The starting design is a 92-residue minibinder that lays its first and third helices against a bacterial CdiI immunity protein domain-containing protein.

Target: MTRDETVIGECLRTAVEGPFFPDGELHTLLGLFREELAAVLEAWPTFHDVETQRDAVNGTLNNLLNHPHAEWASWPRYISAAPEEVAAVYERWWSANARAD

Starting design: SSRSAAQATRKDRKAHKETERLFNRLLGGVAALKKAKAAGISSGEFKKLVKKAWDGFEKELNKVLEKIKDDKELVKRVESTAEKVKTYLASL

Co-folded model of the target and the binder:
């Protein structure tokens, strides 16, 4: 896997297993149940449903960076990349994967 | 047949996708505004643009809430998340 794919995989695992998105918020913010997000993580960097994979990646990265979670102190325990690196990964990913619609 | 359960799952999924996209657009837009503030726009202009982004989000979210009004638990979760985001934006 590329470095960017490795970082995204860490972020996906963090969303599934970490404290950033409690069950009451995860589905609202990401549009997926935790079990669906876990399936995307397990198959990463591939998945049979490209739209679900894209929604999972976009929702995970955007909300880790921009949602007012109260877990910034927890970040280094879960994600080896600093928030600024994750933001750059997200920009590159978006440029390559954004839906036209 | 048990199409009723499958239909409820699809309806909830569609509503959650619409909701998710509204929150993501709002938060991504505000992140861009925070960068613009760091680059020199005034605090007054920043707050005005954040309010504009919230007002547009709220109008669209109300349309989604009307579509899901029969699912009281989903409405409560969406409204709770929206209130948390509103409080955060007011703190900026």
């Amino acid at each position: 896997m590329t470095r960017d794919e490795t970082v995204i995989g860490e972020c996906l695992r963090t969303a599934v297993e970490g404290p950033f998105f409690p069950d009451g918020e995860l589905h609202t913010l990401l549009g997926l149940f935790r079990e669906e997000l876990a399936a995307v993580l397990e198959a990463w960097p591939t998945f049979h449903d490209v739209e679900t994979q894209r929604d999972a990646v976009n929702g995970t990265l955007n909300n880790l960076l921009n949602h007012p979670h109260a877990e910034w102190a927890s970040w280094p325990r879960y994600i080896s990349a600093a928030p600024e690196e994750v933001a750059a990964v997200y920009e590159r990913w978006w440029s390559a994967n954004a839906r036209a619609d | 047949s048990s199409r009723s359960a499958a239909q409820a799952t699809r309806k909830d999924r569609k509503a959650h996708k619409e909701t998710e996209r509204l929150f993501n657009r709002l938060l991504g837009g505000v992140a861009a505004l925070k960068k613009a503030k760091a680059a020199g726009i005034s605090s007054g202009e920043f707050k005005k643009l954040v309010k504009k982004a919230w007002d547009g989000f709220e109008k669209e979210l109300n349309k989604v809430l009307e579509k899901i009004k029969d699912d009281k638990e989903l409405v409560k979760r969406v409204e709770s998340t929206a209130e948390k985001v509103k409080t955060y934006l007011a703190s900026l």

On helix 1, the binder's H16, E20 and F23 cover the target's H27 to G31 stretch, N24 hydrogen-bonds to N62 and N63, and R13, K17 and K35 pair with acidic residues. Helix 3 meets the target's G24, E25, T28, L29 and P68. Every structure and every change in binding here is computed, not measured. The template is the best design so far, initially the start.

## Candidate 1: F23L

Problem: The binder's F23, on helix 1, rests against the target's T28 and L29. What does F23L do?

Solution: Predicted affinity decreases, and F23 stays. Leucine only grazes those residues, and new contacts from the binder's A5 and H16 do not compensate. The larger ring probably fills this space better.

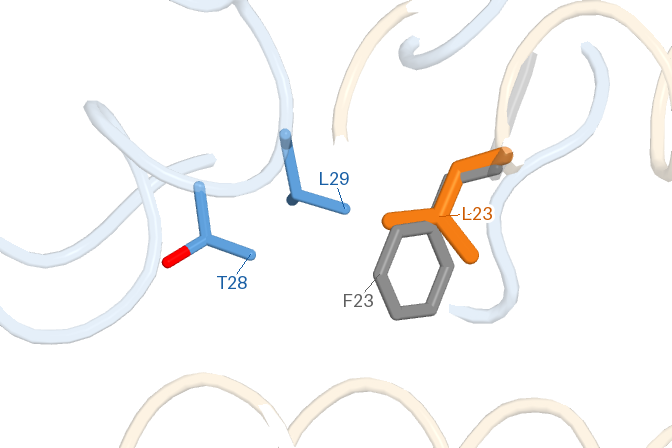
F23L beside the target's T28 and L29, with the old side chain gray, the new one orange and target residues blue. Dashes in these pictures mark polar contacts in a single prediction; the discussion ignores those that don't recur across predictions.

## Candidate 2: T19Q and T81Y

Problem: The binder's T19 (helix 1) brushes the target's T28, while T81 (helix 3) sits against T28 and L29. How do T19Q and T81Y fare?

Solution: The candidate is far inferior by the score and is dropped. It cannot be placed reliably on the target. Larger side chains may crowd T28, though neither can be blamed alone.

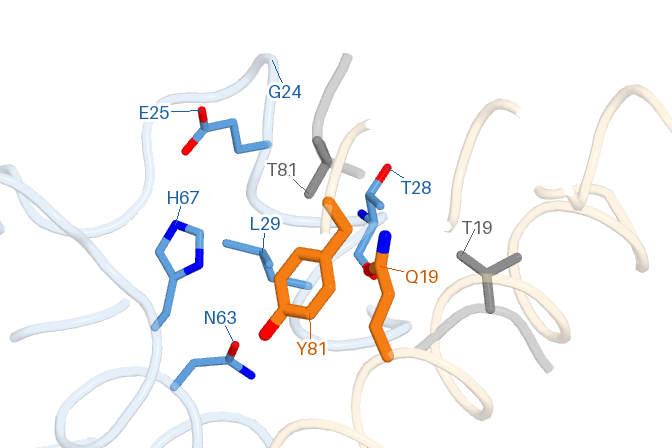
T19Q and T81Y near the target's T28 and L29.

## Candidate 3: A8I

Problem: The binder's A8, in a loop, makes no lasting target contact. Does A8I matter?

Solution: Predicted affinity increases, and this becomes the template. I8 makes no lasting contact either. The binder's V85 now meets the target's P68, but the contacts leave the cause unclear.

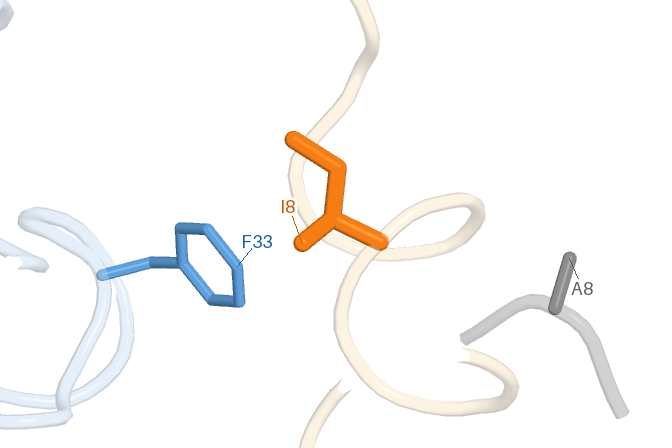
A8I near the target's F33.

## Candidate 4: V85S

Problem: The binder's V85, on helix 3, leans on the target's P68. What follows from V85S?

Solution: Predicted affinity is much lower, so V85 remains. Serine loses the contact, probably because a small polar group covers the proline ring poorly.

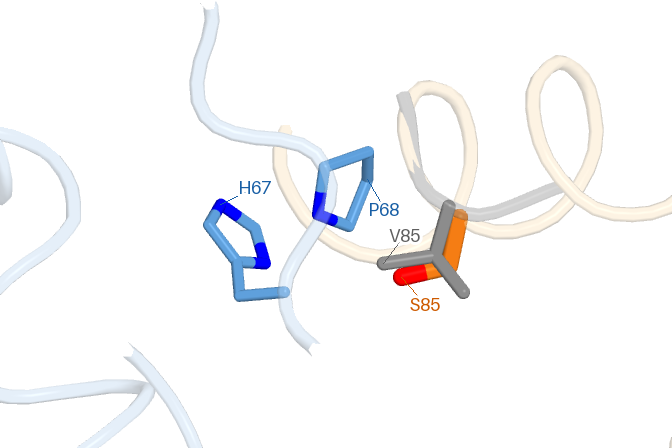
V85S beside the target's H67 and P68.

## Candidate 5: L74Q and K84F

Problem: On binder helix 3, L74 has no stable target contact, while K84 forms a salt bridge with the target's E25 and touches P68. What about L74Q with K84F?

Solution: Predicted affinity decreases sharply, and the template stands. No dependable bound arrangement emerges. Phenylalanine cannot form the salt bridge, a plausible cause, though L74Q may contribute.

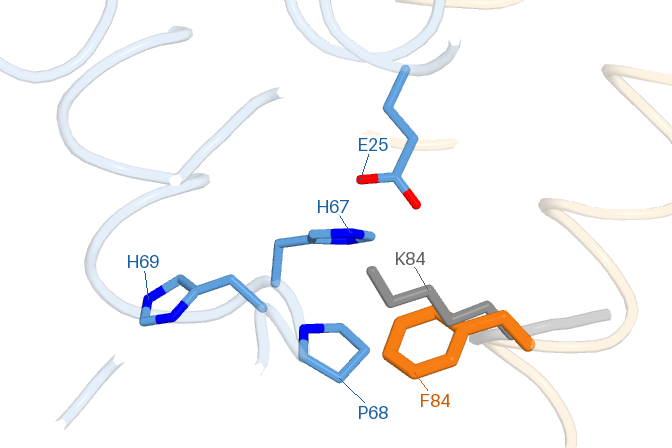
K84F, overlaid on the template's pose, near the target's E25 and P68.

## Candidate 6: A5V and T9L

Problem: The binder's loop residues A5 and T9 both touch the target's F33. What do the bulkier replacements A5V and T9L bring?

Solution: Predicted affinity is about the same, and neither is kept. Both positions lose steady contact with F33, suggesting that those contacts contribute little.

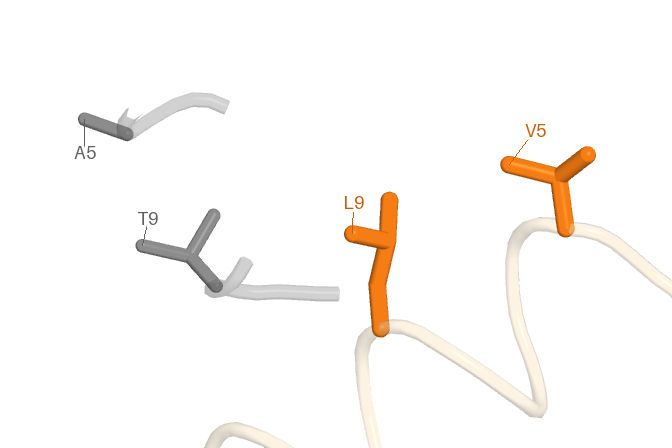
A5V and T9L, with no target residue close enough to draw.

## Candidate 7: E20N and Y88I

Problem: The binder's E20 (helix 1) lies along the target's L29, L30 and G31, and Y88 (helix 3) covers P68. How does E20N with Y88I compare?

Solution: By the score it is far inferior, and it is set aside. Its placement is uncertain. Shorter side chains may weaken packing on both helices, but their effects cannot be separated.

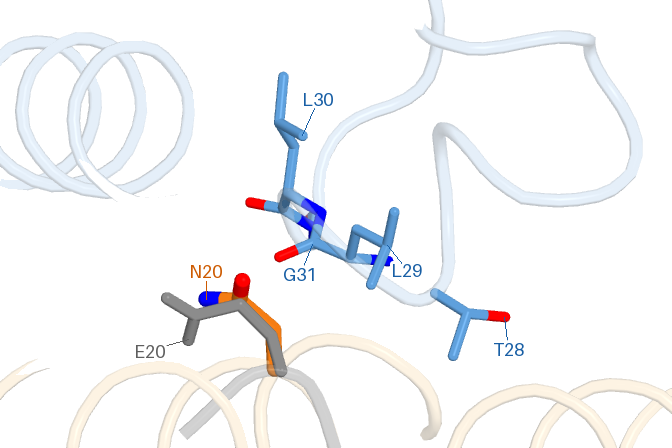
E20N beside the target's L29, L30 and G31.

## Candidate 8: T9S and H16I

Problem: The binder's T9 touches the target's F33, and H16, on helix 1, rests on H27. What happens with T9S and H16I?

Solution: Predicted affinity hardly moves, leaving the template unchanged. I16 reaches the target's H27, G31 and F33, while S9 lets go of F33. Gains and losses may cancel.

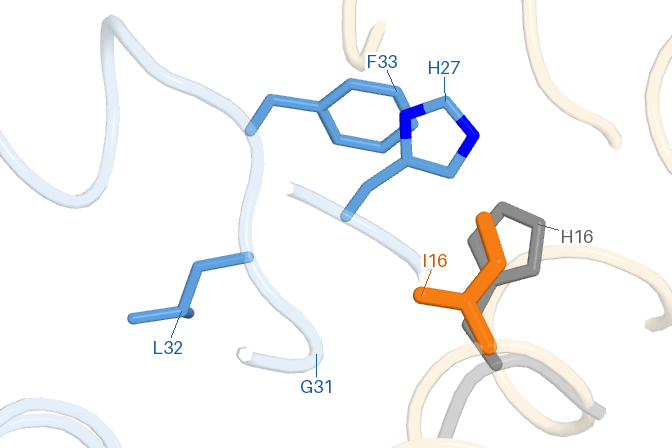
H16I among the target's H27, G31 and F33.

## Candidate 9: R77Q and K84Q

Problem: On binder helix 3, R77 lies against the target's G24, and K84 pairs with E25 and touches P68. What if R77Q and K84Q neutralize both?

Solution: Predicted affinity is far lower, and neither replacement is kept. Q77 still meets G24, whereas Q84 hydrogen-bonds to the P68 backbone and has no salt bridge. That lost charge pair is the likelier cause, though it is not isolated.

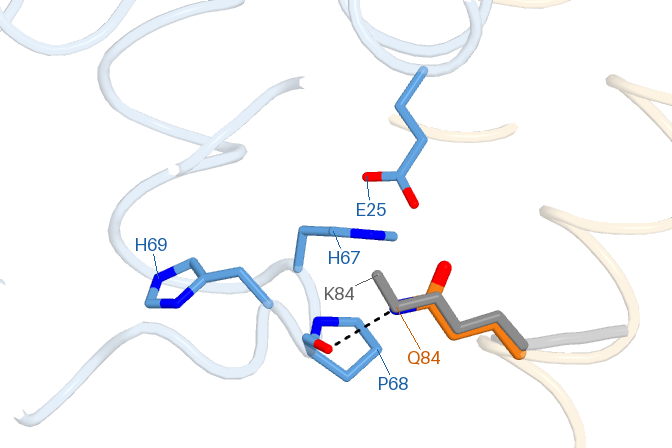
K84Q near the target's E25 and P68.

## Candidate 10: A5K and R77E

Problem: The binder's A5 touches the target's F33, and R77 touches G24. What comes of adding a charge with A5K and reversing one with R77E?

Solution: The candidate is about level by the score, so the template holds. K5 leaves F33, and E77 stays on G24. Position 77 apparently needs no positive charge.

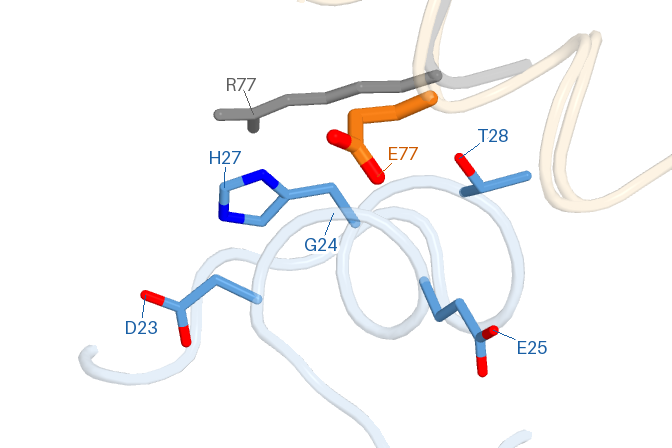
R77E near the target's G24 and H27.

## Candidate 11: A5I and H16L

Problem: With the binder's A5 on the target's F33 and H16 on H27, what do A5I and H16L do?

Solution: Predicted affinity is higher, and both enter the template. I5 spans F33 and E36, and L16 keeps H27. The binder's T19 and E20 gain hydrogen bonds to the target's T28 backbone, while V85 leaves P68. Added nonpolar surface may help, but neither replacement earns sole credit.

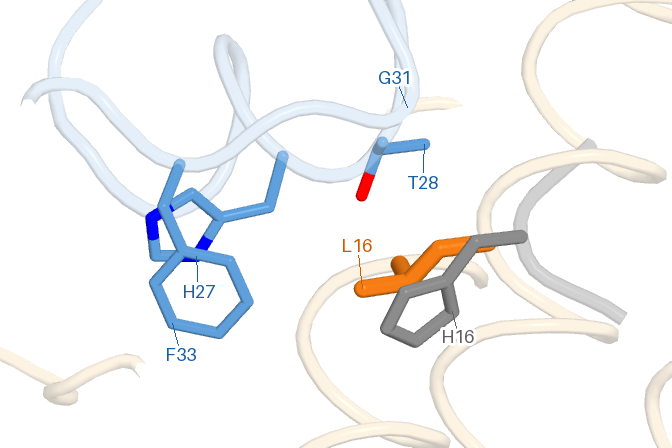
H16L near the target's H27 and F33.

## Candidate 12: L27F and A31E

Problem: On binder helix 1, L27 sits against the target's N66 and H67, and A31 skims N66. How do L27F and A31E fare?

Solution: Predicted affinity decreases greatly, and both are discarded. F27 keeps its neighbors and E31 presses on N66, but the binder's E20 and N24 lose hydrogen bonds. The added bulk may shift the helix.

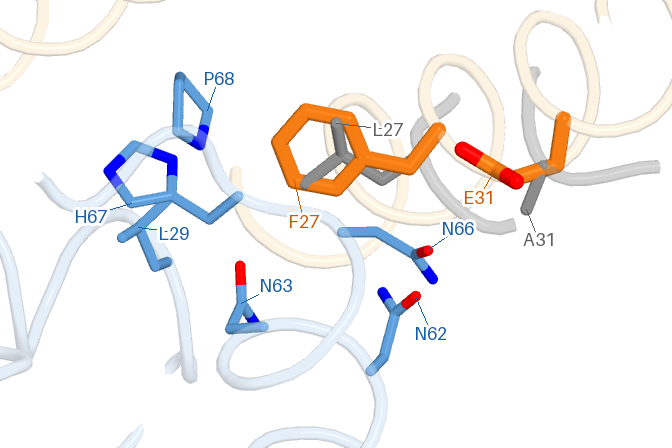
L27F and A31E beside the target's N66 and H67.

## Candidate 13: K17Y and T81S

Problem: The binder's K17, on helix 1, now only grazes the target's D55, while T81 rests on T28 and L29. What about K17Y with T81S?

Solution: Predicted affinity is essentially unchanged, as is the template. Y17 brushes the target's G31, and S81 hydrogen-bonds to T28, perhaps offsetting lost packing.

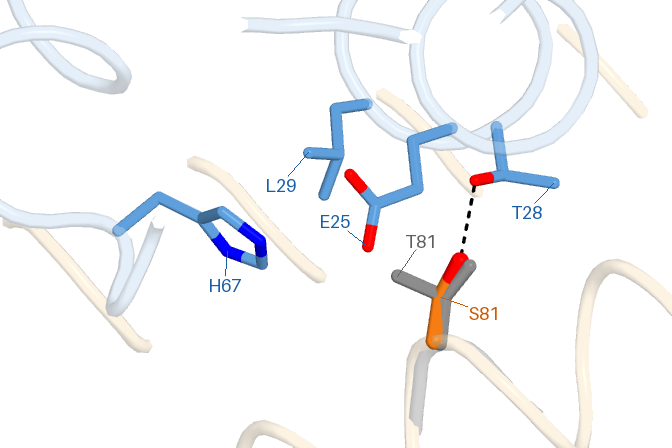
T81S beside the target's T28 and L29.

## Candidate 14: N24L

Problem: The binder's N24, on helix 1, hydrogen-bonds to the target's N62 and N63. What does the nonpolar replacement N24L do?

Solution: It roughly ties by the score and is not adopted. Leucine settles against the target's N58 and N62, so packing may stand in for hydrogen bonds.

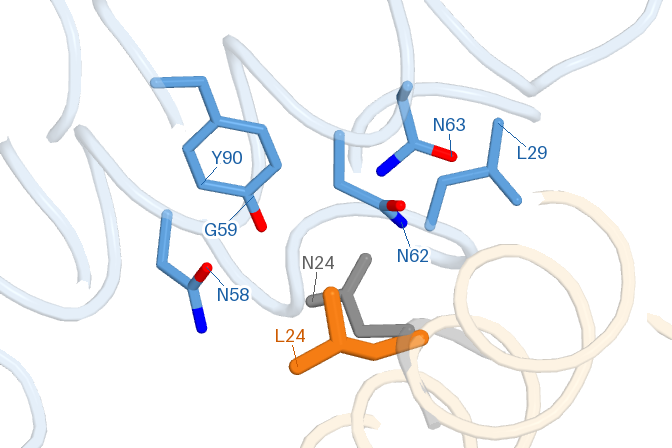
N24L near the target's N58, N62 and N63.

## Candidate 15: R77D and V78I

Problem: On binder helix 3, R77 meets the target's G24, and V78 just reaches T28. What follows from R77D and V78I?

Solution: The candidate is superior by the score and becomes the template. D77 keeps G24 and adds packing and a hydrogen bond with the target's H27, while I78 still only skims T28. The new bond is a plausible reason, though V78I may share the credit.

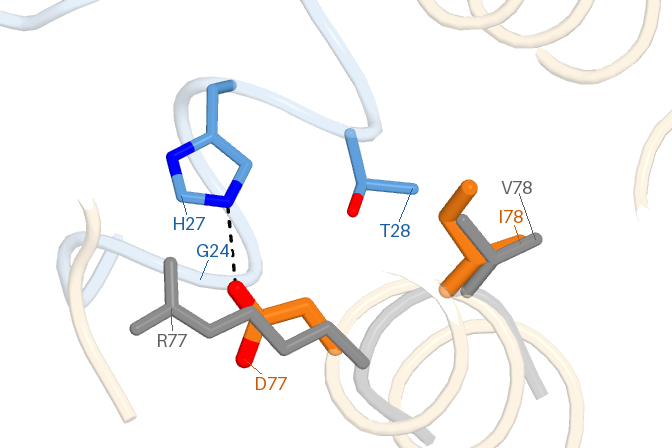
R77D and V78I near the target's G24, H27 and T28.

## Candidate 16: N24D

Problem: The binder's N24 now hydrogen-bonds only to the target's N62. Does the charge introduced by N24D matter?

Solution: Predicted affinity stays about level, and N24 is retained. Aspartate hydrogen-bonds to the target's N58 and N62, apparently serving much as asparagine does.

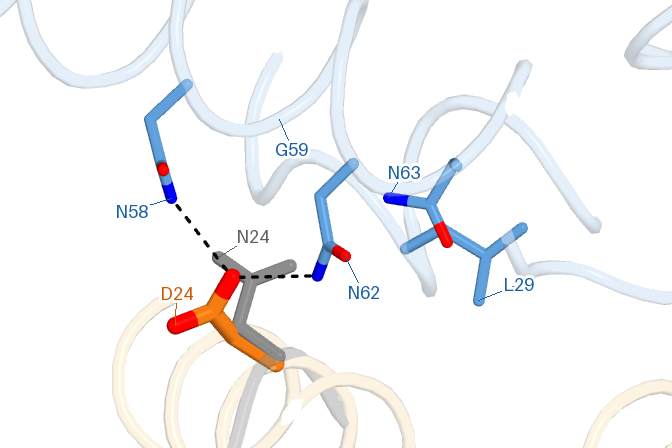
N24D beside the target's N58 and N62.

## What this target wants

The best design is candidate 15, carrying A5I, A8I, H16L, R77D and V78I. Its predicted affinity is far higher than the start's, and its interface is modelled with confidence.

Final design: SSRSIAQITRKDRKALKETERLFNRLLGGVAALKKAKAAGISSGEFKKLVKKAWDGFEKELNKVLEKIKDDKELVKDIESTAEKVKTYLASL

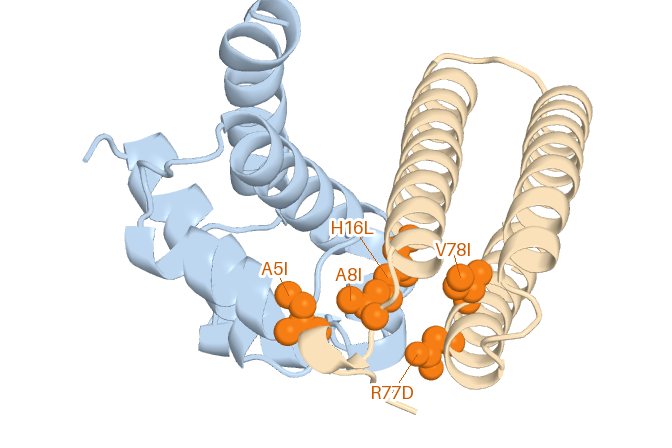
The final complex, with the target pale blue, the binder pale orange and side chains that differ from the start as orange spheres.

The predictions favor nonpolar cover on three target patches: the binder's I5, I8 and L16 around F33, an aromatic F23 on T28 and L29, and V85 with Y88 on P68. The binder's E20 and L27 extend this packing. They also favor lysine at binder position 84, facing the target's E25, and a short hydrogen-bond acceptor at 77, facing H27. The binder's R13, K17 and K35 supply further salt bridges, though K17 appears replaceable.

Binder position 24 accepts asparagine, aspartate or leucine, and 81 accepts threonine or serine. The predictions argue against shrinking F23 or putting serine at 85. On the less certain evidence of paired replacements, they also disfavor removing the charge at 84, shortening 20 and 88, and adding bulk at 19 and 81 or at 27 and 31.